Fitting a nanobody to a PepSY-like domain from Cellulophaga

How can a binder grip a surface that mixes charge with grease? This site, on a putative beta-lactamase-inhibitor-like PepSY-like domain-containing protein from Cellulophaga, lies largely on strands, where lysines, arginine and glutamates sit beside aromatic rings and leucines. Covering the oily groups sheds water favorably, but burying a charge without a partner is costly. Every structure here, and every gain, loss or tie, is a computational estimate rather than a measurement.

Target sequence: MLYAAIESKQDLPGKKILESFEIKFPEALYATWTLKNNTIWEASFLWEKKEHTALFSSGGQWIETHSYLPLGTVPMVVQKKFNKDYPRNQVKHIFILRKPEGVFYEFLIRLGNKQYKVRYNSNGEMKEQLFV

Starting nanobody: EVQLQESGGGLVQAGGSLRLSCAASGRTLGILSMGWFRQAPGKEREFVAEITWRDGNTYYADSVKGRFTISRDNAKNTVYLQMNSLKPEDTAVYYCAAEAGMITFEFYWGQGTQVTVSS

Co-folded model of the target and the binder:
């Protein structure tokens, strides 16, 4: 399922960022760019047949990448801890978050009328819980 | 940037059925899910039903489970809410909602459509 960008007038990041992007994500398709805050560029794109979102600093450094994970593909230690923390949940989406310091797994869940995003590191330690 | 247009509301007798539609337009880039919330006079807006864009998974409030069905037409960027066995308690303004983004989640709302279920 292709996440198609609507053709629009938008700013593009500078050459350093575009070069870093092409090195990091060779053959990425349909990239669209948004300036977040005054200093962070966000790319939304298709890479290796999956939708990704990546952040770059104004200086061209890759900051992080989010992509979808199929349900049931997280490491067992993470899945077990999540199931213990949220035993009767309705998981809507799972994302893998890649940063220079490591890999994280994010669960988007519905609990009644509320929705939460919870983040675990690869050892199964919860790092964040946000009502969203 | 995302516009949501509901249709299908109206007056119906208890036990009857209605089908709501919600078409998404504009920058539909990155929609994760679409769904329905409702608000009765003097009450907070409450979740009704939701369908995920990628996997087609559905979620329902307990109060509507078994009576309401949410579905999606990918080609039309449209979601539907089939409401069966309607009760006076279902009377509310029904709002279509869309959730977008992977990093910062954004929510978009329609204008609402009135559903009135008479005794």
């Amino acid at each position: 399922m292709l996440y198609a960008a609507i053709e629009s007038k938008q700013d593009l990041p500078g050459k350093k960022i575009l070069e870093s992007f092409e090195i990091k994500f060779p053959e990425a398709l349909y990239a669209t760019w948004t300036l977040k805050n005054n200093t962070i560029w966000e790319a939304s794109f298709l890479w290796e047949k999956k939708e990704h979102t990546a952040l770059f600093s104004s200086g061209g450094q890759w900051i992080e990448t989010h992509s979808y994970l199929p349900l049931g593909t997280v490491p067992m230690v993470v899945q077990k801890k999540f199931n213990k923390d949220y035993p009767r949940n309705q998981v809507k989406h799972i994302f893998i978050l890649r940063k220079p310091e490591g890999v994280f797994y994010e669960f988007l869940i519905r609990l009644g009328n509320k929705q939460y995003k919870v983040r675990y590191n690869s050892n199964g330690e919860m790092k964040e819980q946000l009502f969203v | 940037e995302v516009q949501l247009q509901e249709s299908g509301g109206g007056l119906v007798q208890a036990g009857g059925s209605l089908r709501l539609s919600c078409a998404a337009s504009g920058r539909t880039l990155g929609i994760l899910s679409m769904g329905w919330f409702r608000q009765a006079p003097g009450k907070e807006r409450e979740f009704v039903a939701e369908i995920t864009w990628r996997d087609g998974n559905t979620y329902y409030a307990d109060s509507v489970k078994g009576r309401f069905t949410i579905s999606r037409d990918n080609a039309k960027n449209t979601v539907y809410l089939q409401m069966n066995s309607l009760k006076p308690e279902d009377t509310a303004v029904y709002y279509c909602a869309a959730e977008a983004g992977m990093i910062t989640f954004e929510f978009y709302w329609g204008q609402g459509t009135q559903v009135t279920v008479s005794s």

Residues are numbered sequentially along each chain, not by an antibody scheme. All mutations are in the binder, and target residues are marked as such. Each trial modifies the incumbent, the best design so far, beginning with the starting nanobody.

1. G30S and W53V alter CDR1 and CDR2 residues that make no consistent contact. Will the target be bound less tightly? Prediction: No, about equally tightly. S30 grazes target S44, V53 finds no partner, and binder R54 gains a salt bridge to target E51. Both positions seem peripheral, and the starting design stays.

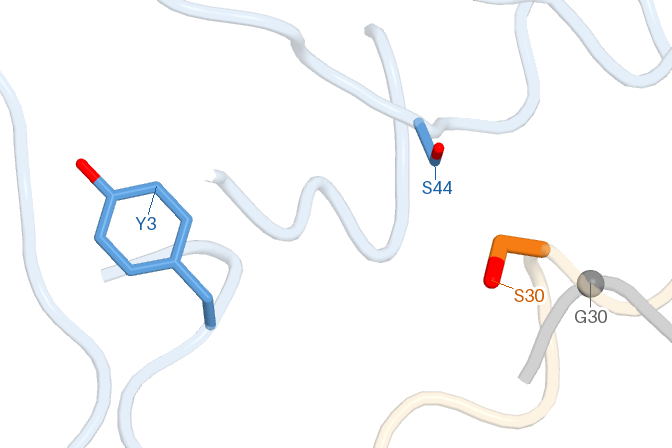
G30S is shown with target Y3 and S44, with the old side chain gray, the new one orange and target residues blue, as in every close-up. Only one of the repeated predictions is pictured each time, with dashes for its possible hydrogen bonds; some don't hold up in repeat predictions, and the text doesn't count them.

2. S33L replaces a CDR1 serine that brushes target K92, and F107L a CDR3 ring resting on target V132. True or false: this variant binds less tightly than the incumbent. Prediction: True, far less tightly. No reliable bound structure emerges. Leucine may crowd the space beside target K92, but the two effects cannot be separated. Neither mutation is kept.

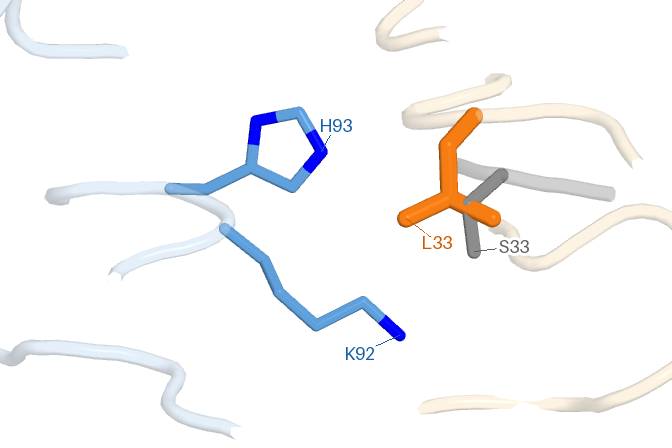
S33L is shown with target K92 and H93.

3. F107R alone swaps that ring on target V132 for a positive side chain. Does the binder attach better? Prediction: Yes, it attaches better, and becomes the incumbent. R107 gives up the packing and lies near target R110, a like charge, so its own contacts do not explain the gain. Binder M102 adds a backbone hydrogen bond to target K117, which may reflect a better-seated CDR3.

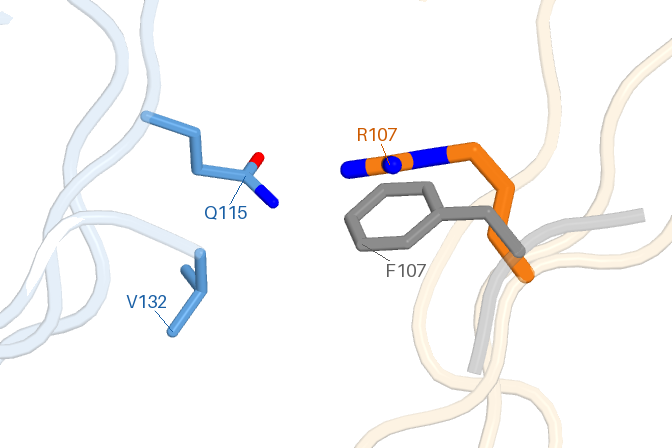
F107R is shown with target Q115 and V132.

4. T52E changes a CDR2 threonine lying against target K92 and H93, while I103Q changes a CDR3 isoleucine against target T53, L55 and H66. Will the target be held less tightly? Prediction: Yes, far less tightly, and the pair is dropped. The complex cannot be modelled with confidence. Both new side chains are longer and more polar, and either might fit poorly in a close-packed spot.

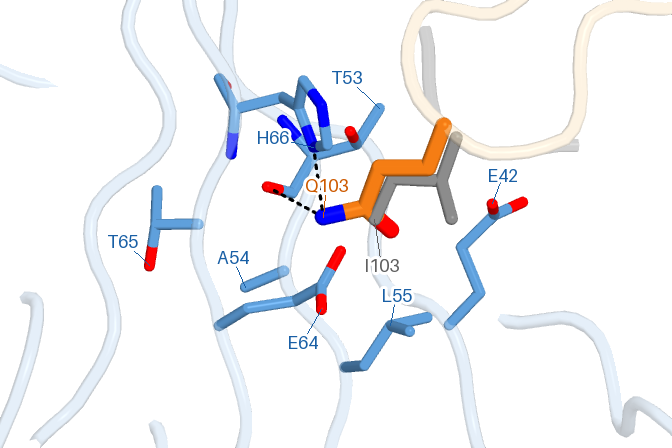
I103Q is shown with target residues including T53, L55 and H66.

5. E50R reverses the CDR2 charge that forms salt bridges with target K92 and R110, and R107T removes the arginine near target R110. True or false: binding weakens. Prediction: True, by a large margin, so the incumbent stands. R50 faces the like charge of target K92, and T107 has no stable contact. Binder F47 loses its hold on target R110 and N113, despite new CDR1 contacts elsewhere. Repulsion in place of two salt bridges is a likely contributor.

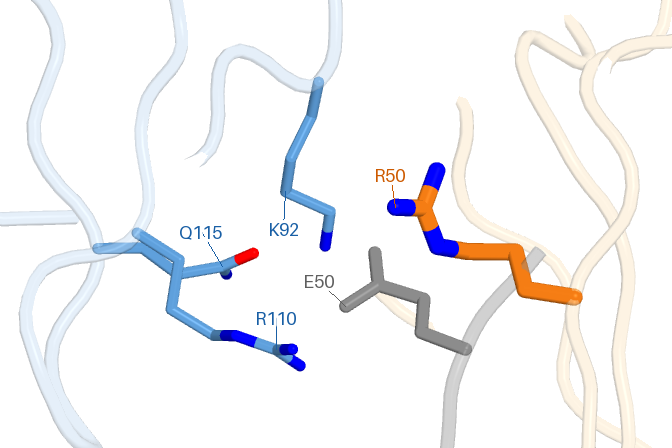
E50R is shown with target K92, R110 and Q115.

6. I31V trims a CDR1 residue that skims target Y68, and E50R again replaces the partner of target K92 and R110. Is attachment better with this pair? Prediction: No, it is far poorer, with no dependable bound structure, and both are discarded. The charge reversal shared with trial 5 is the natural suspect, although it is not tested alone.

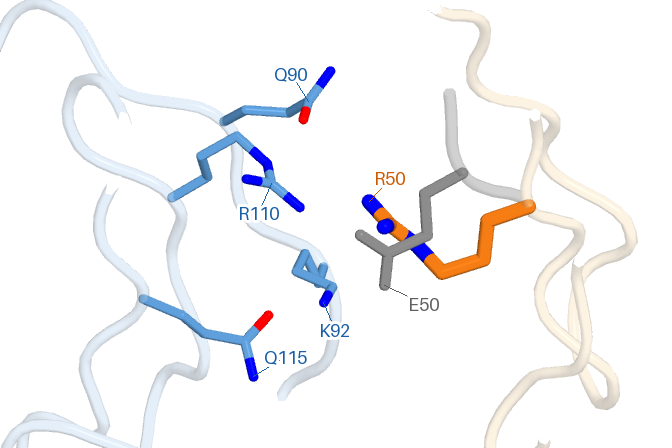
E50R is shown with target Q90, K92, R110 and Q115.

7. L32Y enlarges a CDR1 leucine that sits on target H93 and F95, its backbone hydrogen-bonded to that histidine. E50I makes the salt-bridging glutamate nonpolar. Will the target be bound less tightly? Prediction: Yes, far less tightly, so neither is retained. Y32 keeps the leucine's contacts and reaches target L108, while I50 still touches target K92 but cannot pair with its charge. The added packing apparently fails to repay the lost salt bridges, and the ring may itself be unhelpful.

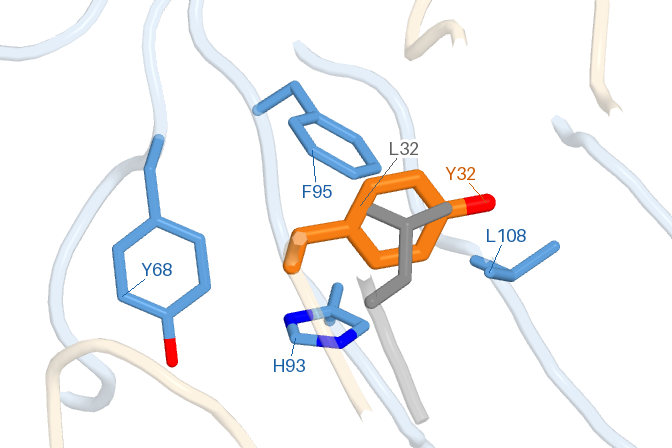
L32Y is shown with target Y68, H93, F95 and L108.

8. E50L alone puts leucine in place of the glutamate between target K92 and R110. True or false: this variant binds less tightly than the incumbent. Prediction: True, less tightly, and E50 stays. L50 still lies against target K92, but both salt bridges are gone. This isolated change suggests that the position needs negative charge as well as bulk.

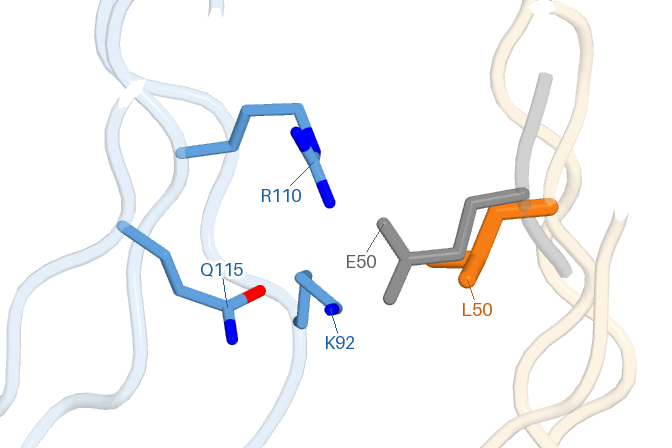
E50L is shown with target K92, R110 and Q115.

9. L29F enlarges a CDR1 leucine touching target E51, and R107E reverses the charge near target R110. Does the binder attach better than before? Prediction: No, less well, and the incumbent remains. F29 spreads over target Y3, S44, F45, L46 and E51. E107 forms no lasting contact, so offering an opposite charge does not guarantee a salt bridge.

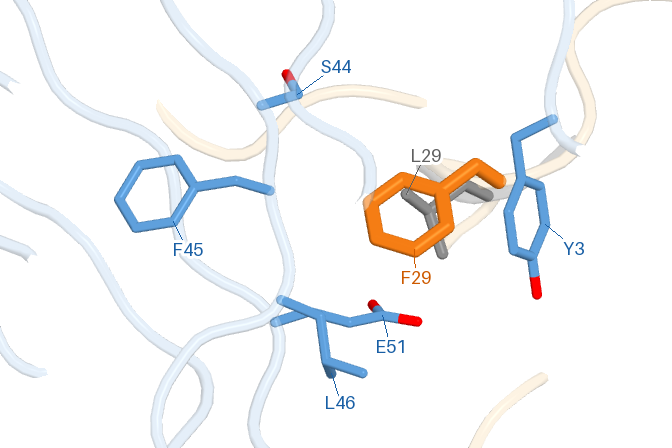
L29F is shown with target Y3, S44, F45, L46 and E51.

10. L32F puts a ring in place of the leucine on target H93 and F95, and R54E reverses a CDR2 charge resting on target Y68. Will binding be looser? Prediction: Yes, looser, and the pair is set aside. F32 additionally reaches target L108, and E54 stays on target Y68, while binder M102 loses touch with that tyrosine. New hydrogen bonds from binder G30 and D55 do not compensate. Either ring bulk or the reversed charge could be responsible.

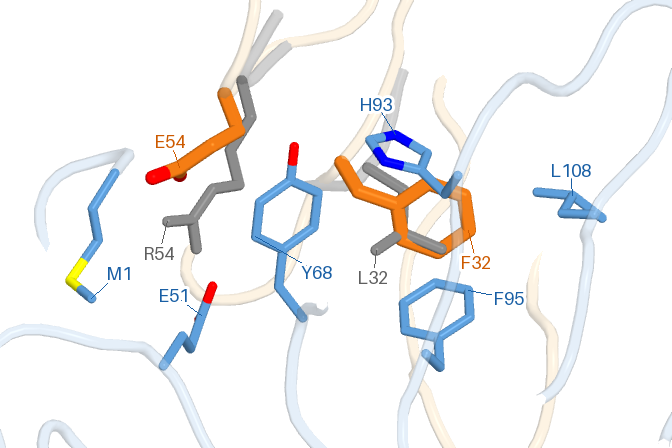
L32F and R54E are shown with target residues including E51, Y68, H93, F95 and L108.

11. L29F now replaces the leucine beside target E51 on its own. True or false: binding is weaker than the incumbent's. Prediction: False; it is roughly equal, and L29 stays. The ring makes the same broad contacts as in trial 9, to no evident benefit. By inference, the loss in that trial comes mainly from R107E.

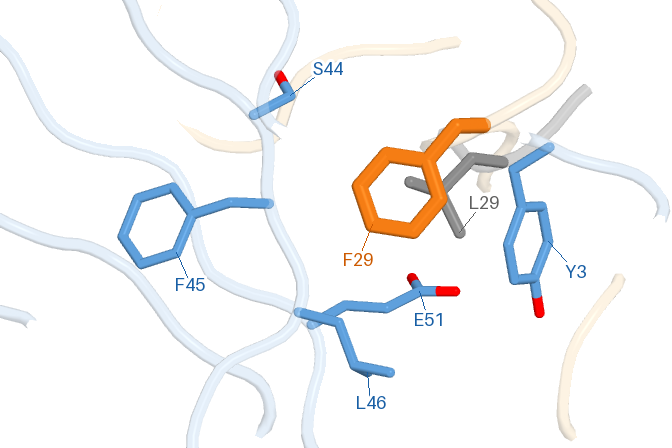
L29F is shown with target Y3, S44, F45, L46 and E51.

12. L29K gives a charge to the position by target E51, and R54V removes one from the position on target Y68. Does attachment improve? Prediction: No, it is about as before, so the incumbent holds. K29 hydrogen-bonds to the backbone of target Y30, and V54 still leans on target Y68. Both positions appear to tolerate quite different chemistry.

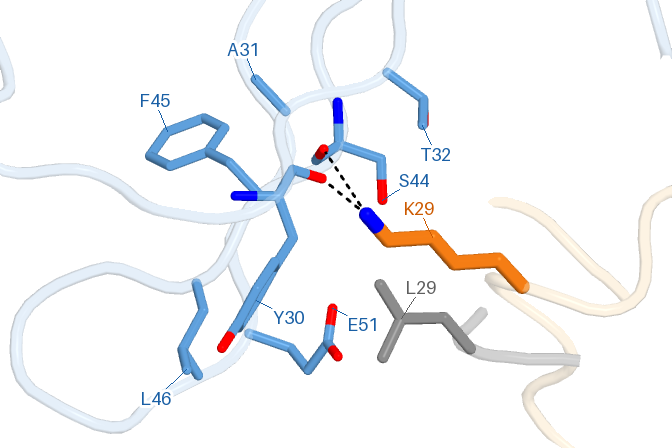
L29K is shown with target residues including Y30, S44, F45 and E51.

13. T52Q lengthens the threonine against target K92 and H93, and I103F enlarges the isoleucine against target T53, L55 and H66. Will the target be bound less tightly? Prediction: Yes, less tightly, and neither is adopted. Q52 adds a hydrogen bond to target H93. F103 reaches target E64, and its backbone bonds to target K117. These gains leave the loss unexplained, though trial 4 also suggests that one or both positions dislike larger side chains.

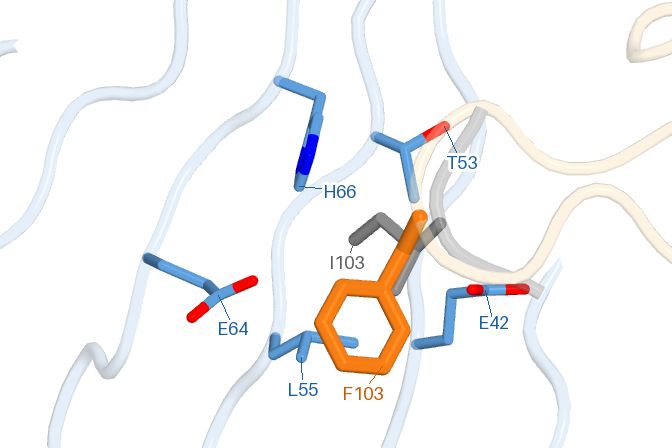
I103F is shown with target E42, T53, L55, E64 and H66.

14. R27L changes a CDR1 arginine in light contact with target T32 and T34, and T104E a CDR3 threonine at the fringe of target K36 and E42. True or false: this variant binds less tightly. Prediction: False; binding is roughly equal, and the incumbent is unchanged. L27 has no persistent contact, while E104 forms a salt bridge with target K36. Water may compete with that bridge, or the two changes may offset each other.

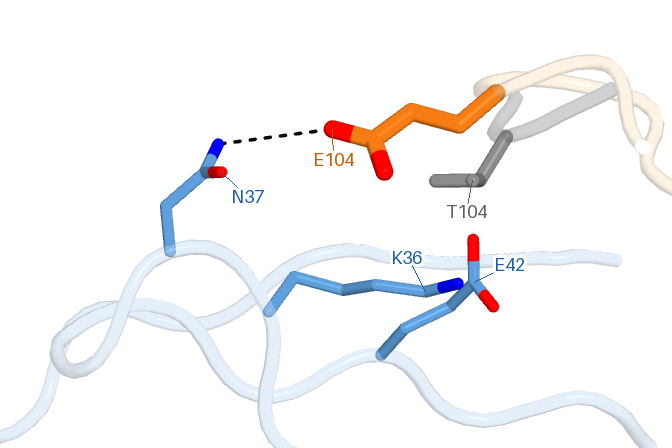
T104E is shown with target K36, N37 and E42.

15. I103T puts a hydroxyl on the residue against target T53, L55 and H66, and F105L shrinks a CDR3 ring lying on target V132. Does the binder attach better? Prediction: Yes, better, and this becomes the incumbent. T103 retains packing on target L55 and H66, hydrogen-bonds to that histidine, and bonds through its backbone to target K117. L105 touches target L108 and V132, and binder M102 reaches target H52. Smaller side chains may let CDR3 settle closer, though the credit cannot be divided.

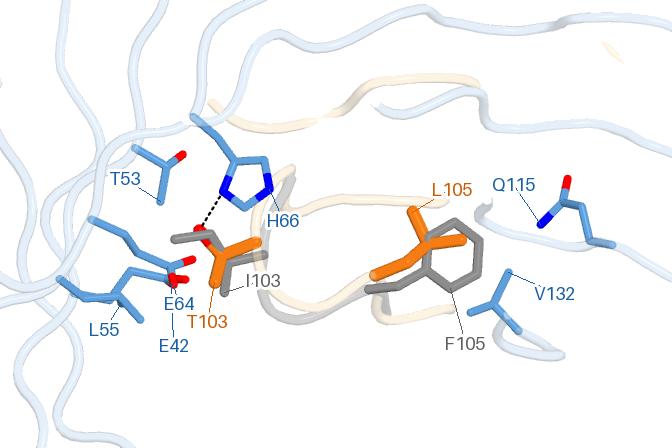
I103T and F105L are shown with target residues including T53, L55, H66 and V132.

16. L32G deletes the side chain on target H93 and F95. Y59I replaces a CDR2 tyrosine that lies along target Q90 and K92 and hydrogen-bonds to the backbone of target V91. Will the target be held less tightly? Prediction: No, more tightly, and both mutations are carried forward. G32 bonds through its backbone to target H93, and I59 preserves the packing. Binder N57 takes over the bond to target V91, while binder S33 and T103 gain hydrogen bonds to target K92 and T53, respectively. Less bulk may allow these closer polar contacts, but neither mutation is isolated.

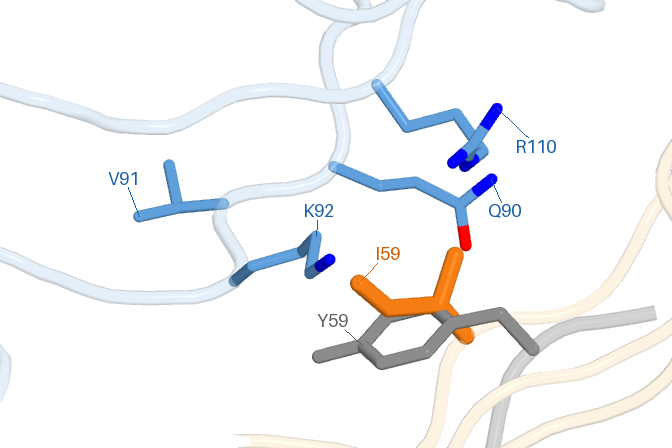
Y59I is shown with target Q90, V91, K92 and R110.

The best design overall carries L32G, Y59I, I103T, F105L and F107R. It is predicted to bind far better than the starting nanobody, with a confidently modelled interface.

Final nanobody: EVQLQESGGGLVQAGGSLRLSCAASGRTLGIGSMGWFRQAPGKEREFVAEITWRDGNTIYADSVKGRFTISRDNAKNTVYLQMNSLKPEDTAVYYCAAEAGMTTLERYWGQGTQVTVSS

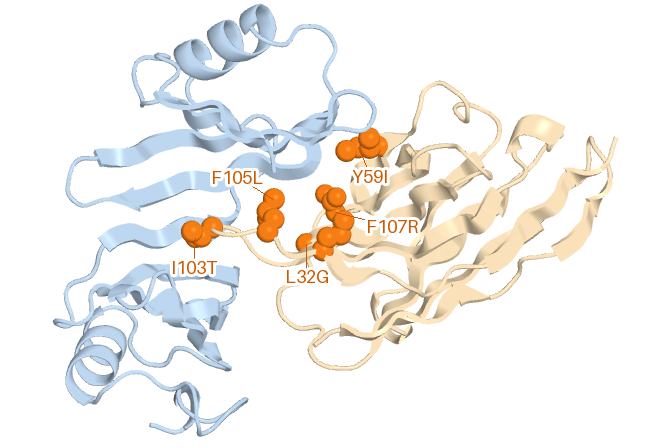
The whole final complex shows the target in pale blue and the binder in pale orange, with side chains that differ from the start as orange spheres.

What does this target want from a binder? The predictions most clearly favor negative charge facing target K92 and R110, supplied by binder E50, with binder E99 also pairing with the lysine. Around that center, binder F47 covers target R110, and binder S33, T52 and I59 surround target K92. In CDR3, they favor M102 stretched from target E51 to F95, a small hydrogen-bonding T103 at target T53 and H66, and a nonpolar L105 on target L108 and V132. Glycine at binder position 32 appears sufficient, since its backbone supplies the bond to target H93. Arginine is favored at binder position 107, for reasons the contacts leave unclear.

The predictions argue against positive or nonpolar replacements for binder E50, and probably against glutamate at 107. More tentatively, since these come only in pairs, they disfavor larger side chains at binder positions 32, 33, 52 and 103. Extra contacts at binder positions 29 and 104 bring no computed gain, so a close, charge-matched fit appears to matter more than touching more of the target.